The target is a DUF7718 family protein from Mycobacteriales.

Target sequence: MDDTNSVSLQFNLWHRDGRLVDFVINVRVLAPGGWTDVERFDCCHGHCHLHADNDETAPRSLYRLDDVDDVARAFRKVEPMADKRARIIRDKGA

Starting nanobody sequence: QVQLVESGGGLVQAGGSLRLSCAASGITSRISAMAWYRQDPGKQRALVARITSTGIAGYDDSVKGRFTISRDNAKNTVHLQMNSLKPEDTAVYYCNAYNYELNLDYWGQGTQVTVSS

Backbone model:
């Protein structure tokens, strides 16, 4: 198995009227049973959150979302964060 | 200035494959990530797949498992291998390059992908 394929990001992006209005970014690892979600960045309840280690009980709030343009701004900030998390996970799983 | 040139689009039957390529030129040190977006008639561009210089790929859920993005950092070229194509994959596909620090996007001119049933 190629190490460059052992971790990936999965995106769900929703648009309305040409604007990004919601997103989910899952960090996935390839395990013996297939791809497994290990971390998630999402938007809910007016905030963008990180669910570290897919722990639903203690999400970390990252950005407050006061208007529609905040979602797109948050996505562009969260995207490199998600990339960094994926790279760290890939390098540890080697 | 970054310039992007796409190739590899065309007409293909459902179940078939296409490989899109995009070559970046200009001030390529400004590229943090490269991506493919699609545009349906009357809709905005939507992310299909992206990859960074460290090789971490990301995919829209609708194409996961069928499409594979890859990047040659030395050549600043990104490829999208599109397998098991469906009629709903029909769209204009755009290459994108993005700089996270400068918040700058660069776009290609687009390449048409048409999947017939």
């Amino acid at each position: 198995m190629d190490d460059t394929n052992s971790v990936s990001l999965q995106f769900n992006l929703w648009h309305r009227d040409g604007r990004l209005v919601d997103f989910v970014i899952n960090v996935r690892v390839l395990a013996p049973g297939g791809w497994t979600d290990v971390e998630r960045f999402d938007c809910c309840h007016g905030h963008c959150h990180l669910h570290a280690d897919n722990d639903e009980t203690a999400p970390r709030s990252l950005y407050r979302l006061d208007d529609v343009d905040d979602v797109a701004r948050a996505f562009r900030k969260v995207e490199p964060m998600a990339d960094k998390r994926a790279r760290i996970i890939r390098d540890k799983g080697a | 200035q970054v310039q992007l040139v796409e190739s590899g689009g065309g007409l293909v039957q459902a179940g078939g494959s296409l490989r899109l390529s995009c070559a970046a030129s200009g001030i390529t040190s400004r590229i943090s990530a490269m991506a493919w977006y699609r545009q349906d008639p009357g809709k905005q561009r939507a992310l299909v797949a992206r990859i960074t210089s460290t090789g971490i790929a990301g995919y829209d859920d609708s194409v996961k498992g069928r499409f594979t993005i890859s990047r040659d950092n030395a050549k600043n070229t990104v490829h999208l291998q599109m397998n098991s194509l469906k009629p709903e994959d029909t769209a204009v596909y755009y290459c994108n390059a993005y700089n996270y620090e400068l918040n700058l996007d660069y776009w290609g001119q687009g390449t048409q992908v048409t999947v017939s049933s």

All structures and binding effects described here are predicted by computation, not measured in a laboratory.

In step 1, the CDR2 mutation R50N in the binder is predicted to weaken binding. R50 rests against target F11 and forms salt bridges with target E79 and D83, whereas the variant cannot be placed reliably on the target. Asparagine is probably too short, and lacks the charge, to serve this acidic patch. The starting design remains the baseline.

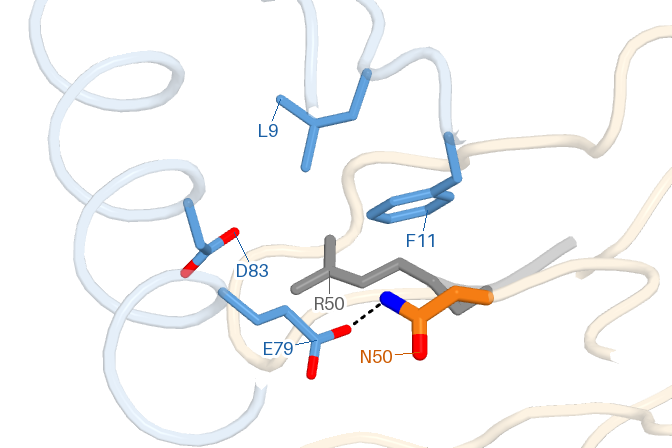
R50N with target L9, F11, E79 and D83, showing the old side chain in gray, the new one in orange and target residues in blue. Here and below, any dashes link polar atoms that lie close in one sampled model; the text counts only contacts that most of the models share.

In step 2, the Y98D variant parallels the baseline in predicted binding. Y98, in CDR3, lies against target R76, and aspartate keeps that contact while adding a salt bridge. Elsewhere, binder Y37, R50 and T54 gain contacts with target H15, F75 and D83, respectively, but R50 loses its salt bridges and binder Q44 leaves target G18. The gains and losses may cancel, and the mutation is not kept.

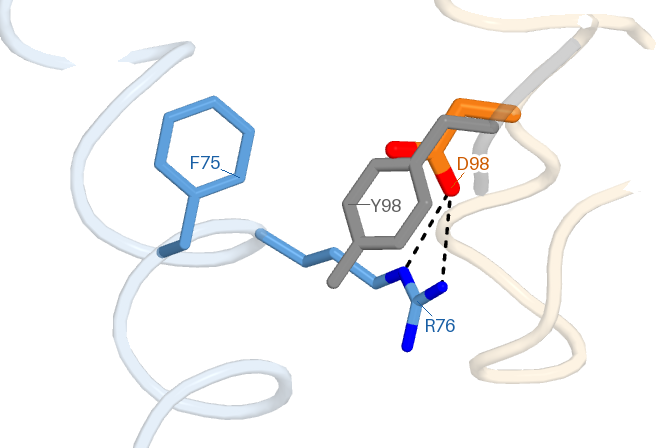
Y98D with target F75 and R76, the old binder laid onto the new pose.

In step 3, A57T in CDR2, with Y98R and L102G in CDR3, is expected to lower affinity. In the baseline, A57 pairs its backbone with target L9, Y98 meets target R76, and L102 has no stable contact. The variant has no dependable pose. An arginine facing R76 could be repelled, but the effects of the three mutations cannot be separated.

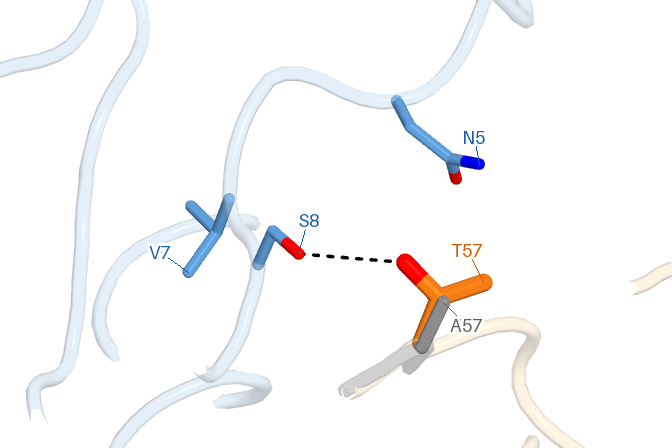
A57T with target N5, V7 and S8.

Judged against the baseline, Y100T in step 4 confers diminished predicted binding. The CDR3 tyrosine lies on E79 and P80 in a target helix, and the model finds no convincing arrangement with threonine in its place. A small, branched side chain probably cannot cover the surface that the ring does.

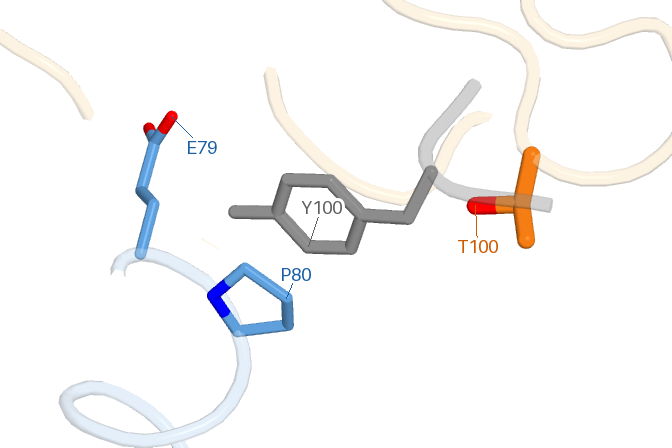
Y100T with target E79 and P80, the variant laid onto the earlier design's pose.

The step 5 variant, carrying G58R, Y100F and D105G, is predicted to lose affinity. G58, in CDR2, originally grazes target L9 and F11, where an arginine may not fit. In CDR3, Y100F keeps the ring but drops its hydroxyl, and D105G removes the carboxylate that pairs with target R76. The variant's pose is uncertain, and no single mutation can be blamed.

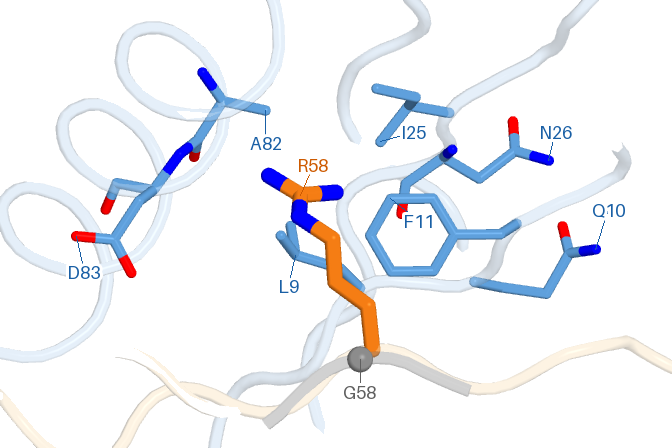
G58R with target L9, Q10, F11, I25, N26, A82 and D83, the variant laid onto the earlier design's pose.

After T52N in step 6, modelled binding is greatly improved. Both threonine and asparagine at this CDR2 position touch target D83 and hydrogen-bond to it. The new contacts arise elsewhere: binder Q44 meets target H15, while binder R50 packs against target E79 and binder Y100 hydrogen-bonds to it. The longer amide may hold D83 in a geometry that lets its neighbors settle more closely. The T52N design becomes the baseline.

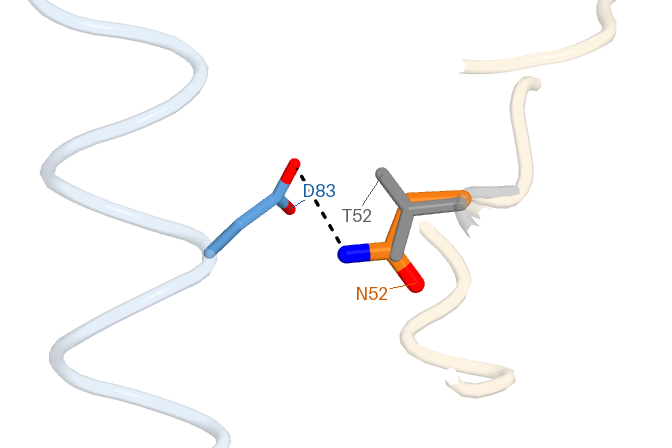
T52N with target D83.

In step 7, the CDR2 mutation T54G weakens computed binding. Glycine preserves the backbone hydrogen bond to target R90 but gives up the threonine's packing against target R87. That lost contact, perhaps with added loop flexibility, is the likely cost.

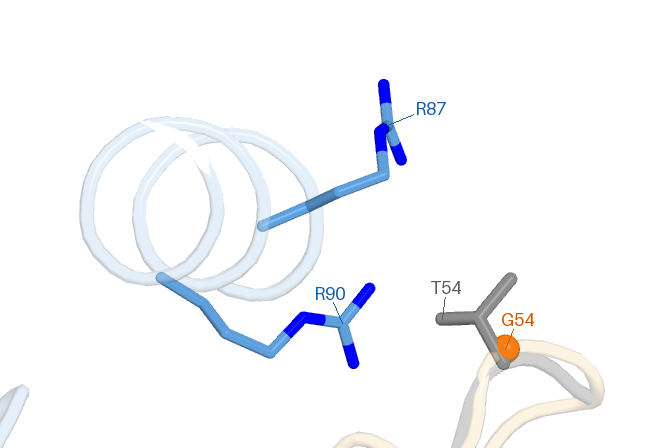
T54G with target R87 and R90.

In step 8, the variant with A57T, E101S and N103D underperforms the baseline in predicted binding. T57 keeps the backbone pairing with target L9 and adds hydrogen bonds to target S8. In CDR3, position 101 still has no lasting contact, and D103 only brushes target R76. Binder Y100 switches its hydrogen bond from target E79 to D83, and the Q44 and R50 packing gained in step 6 disappears, which may explain the decline.

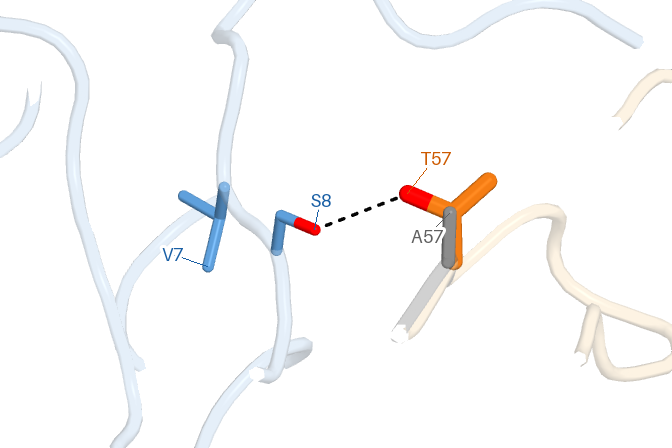
A57T with target V7 and S8.

In step 9, A57T alone is expected to lower affinity. Threonine again retains alanine's backbone bond to L9, on a target strand, and adds hydrogen bonds to target S8. These contacts do not account for the result, and they show that extra hydrogen bonds need not improve a design.

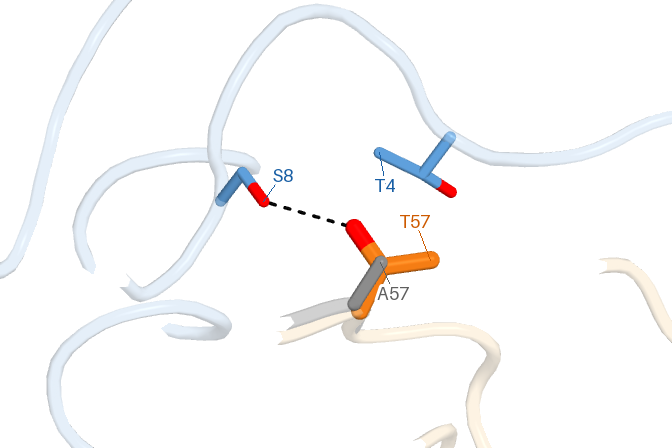
A57T with target T4 and S8.

Judged against the baseline, L102R in step 10 confers essentially no change in predicted binding. Neither leucine nor arginine engages the target steadily from this CDR3 position, so the new charge presumably has no partner. The mutation is not carried forward.

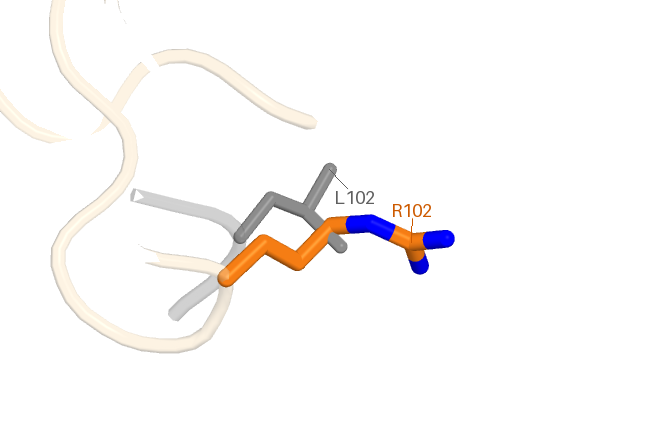
L102R, with no target residue close enough to be drawn.

The step 11 variant, combining T54G, A57T and L102R, is predicted to lose a great deal of affinity. As in the single variants, G54 gives up target R87, T57 bonds to target S8, and R102 finds no partner. Binder framework residue D61 also trades its backbone hydrogen bond with target F11 for a salt bridge with target R28. T54G and A57T are each unfavorable alone, so their costs may add, possibly worsened by looser pairing along the strand.

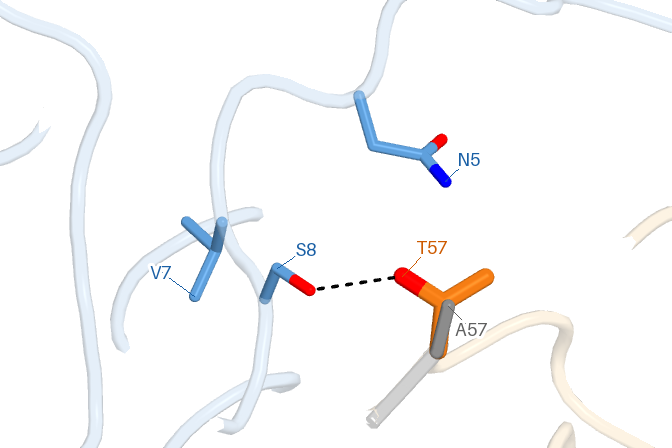
A57T with target N5, V7 and S8.

After G55P, Y98H and Y100R in step 12, modelled binding is reduced. In CDR2, P55 presses on target T4, which glycine only skims, and makes a backbone hydrogen bond to target R90, while binder T54 loses its own. H98 no longer holds target R76, and R100 keeps target P80 but loses E79 despite their opposite charges. Binder N52 also stops packing on target D83, and binder D105 loses its salt bridge to R76. Together these losses suggest a poorer fit along the helix.

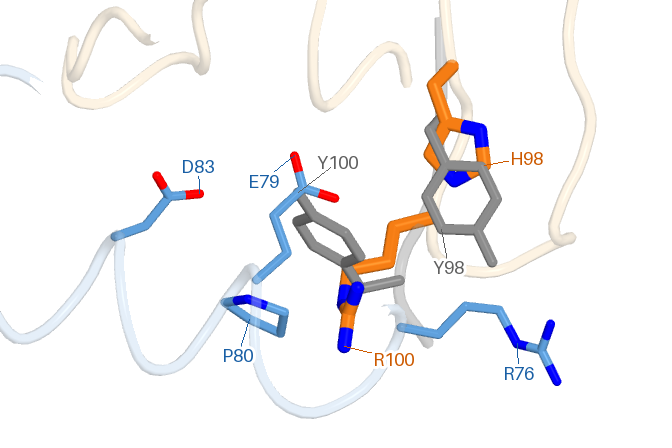
Y100R and Y98H with target R76, E79, P80 and D83.

In step 13, A33V, S53N and A57T together are expected to raise affinity. V33, in CDR1, lightly touches target E79, where alanine has no steady contact. Position 53, in CDR2, has no stable target partner before or after, and T57 again bonds to target S8 and L9. Because A57T alone is unfavorable on this baseline, the benefit probably depends on A33V, S53N or both, perhaps through the shape of the loops. All three mutations join T52N in the new baseline.

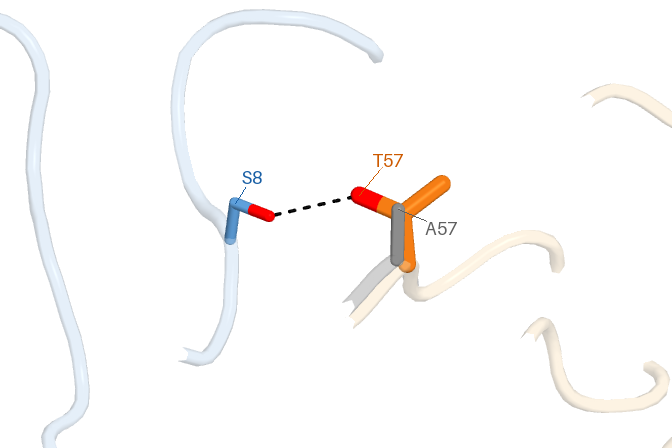
A57T with target S8.

In step 14, the CDR2 mutation R50V greatly weakens predicted binding. The baseline arginine packs against target F11 and E79 and pairs its charge with E79 and D83, while the valine variant yields no trustworthy pose. Since neither a short polar residue nor a short hydrophobic one substitutes, the site appears to need arginine's reach and charge.

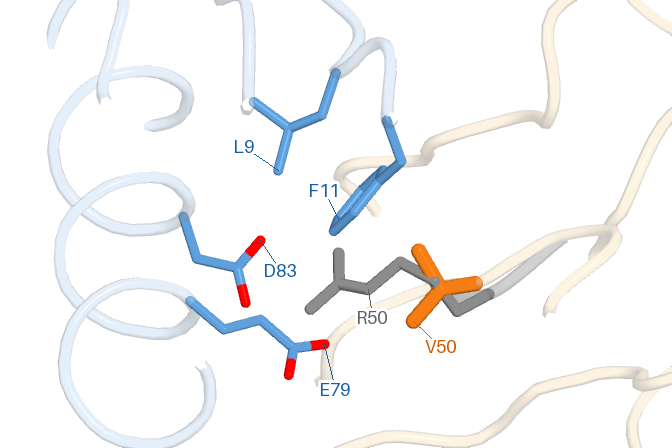
R50V with target L9, F11, E79 and D83, the variant laid onto the earlier design's pose.

In step 15, the variant with T28I, E101S and L102R falls far below the baseline in computed binding. Binder positions 28, in CDR1, and 102 have no persistent target contact before or after, and S101 comes just within reach of target R40 and E56. The binder shifts on the target, and its CDR2 residue I56 loses contact with target D83. The shift may underlie the drop, but the local contacts do not reveal its cause.

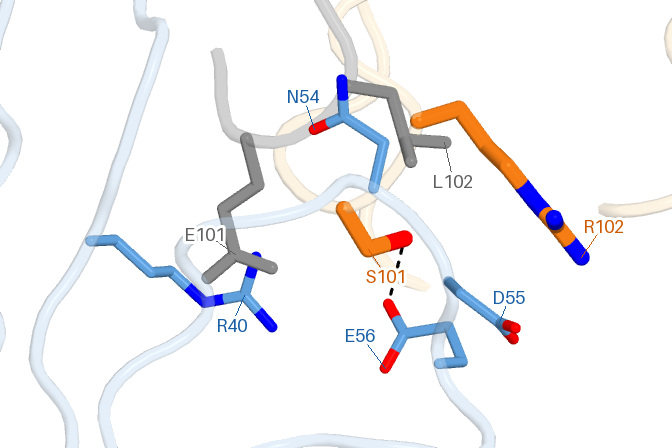
E101S and L102R with target R40, N54, D55 and E56, the old binder laid onto the new pose.

Judged against the baseline, T54G, E101S and N103D in step 16 confer sharply diminished predicted binding. G54 again loses target R87, and neither CDR3 mutation makes a steady contact. Binder I56 comes away from target L9 and D83, and binder Y100 moves its hydrogen bond from target E79 to D83. The same switch occurs in step 8, which shares E101S and N103D, so this pair may alter how CDR3 presents Y100.

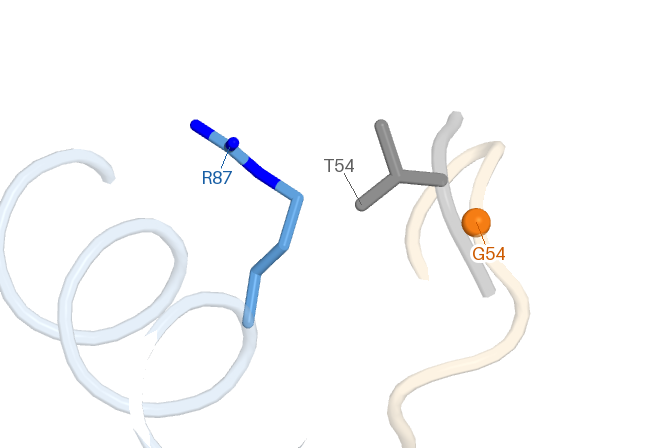
T54G with target R87.

The best design is that of step 13, carrying A33V, T52N, S53N and A57T. Its predicted binding is far better than that of the starting design, and its interface is modelled with moderate confidence.

Final sequence: QVQLVESGGGLVQAGGSLRLSCAASGITSRISVMAWYRQDPGKQRALVARINNTGITGYDDSVKGRFTISRDNAKNTVHLQMNSLKPEDTAVYYCNAYNYELNLDYWGQGTQVTVSS

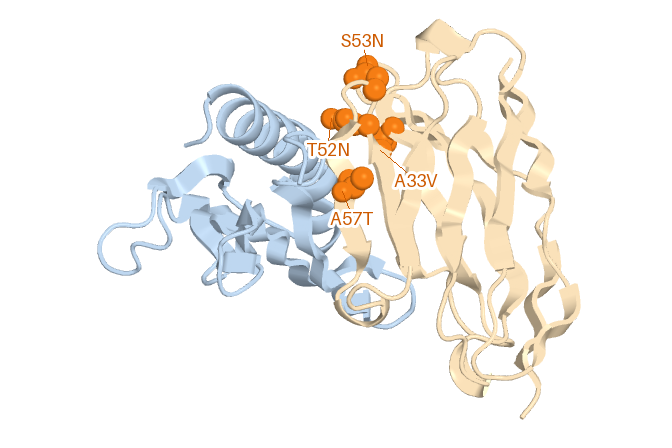
The final complex, with the target in pale blue, the binder in pale orange and side chains that differ from the start as orange spheres.

The predictions favor a binder that holds both the target's helix and its strand. At the helix's acidic E79 and D83, they favor a long, positive arginine at binder position 50, asparagine over threonine at 52, and tyrosine at 100, with its ring on P80 and a hydrogen bond to E79. Farther along, binder T54 and I56 supply packing around target A86, R87 and R90. Target R76 is met by the binder's acidic D105 and by Y98, where aspartate is tolerated. Along the strand, binder positions 57, 59 and 61 pair their backbones with target L9 and F11, while framework L47 provides hydrophobic cover for target F11 and L13. Threonine at 57 is favored only in the company of V33 and N53.

The predictions argue against shortening binder R50 or Y100, removing the side chain of T54, or introducing A57T alone. Arginine at binder position 58, 98 or 100 and the mutations E101S, N103D and D105G also warrant caution, although they are seen only in combinations. A new hydrogen bond or salt bridge is not enough to improve predicted binding, especially when established contacts with target E79 and D83 are lost in exchange.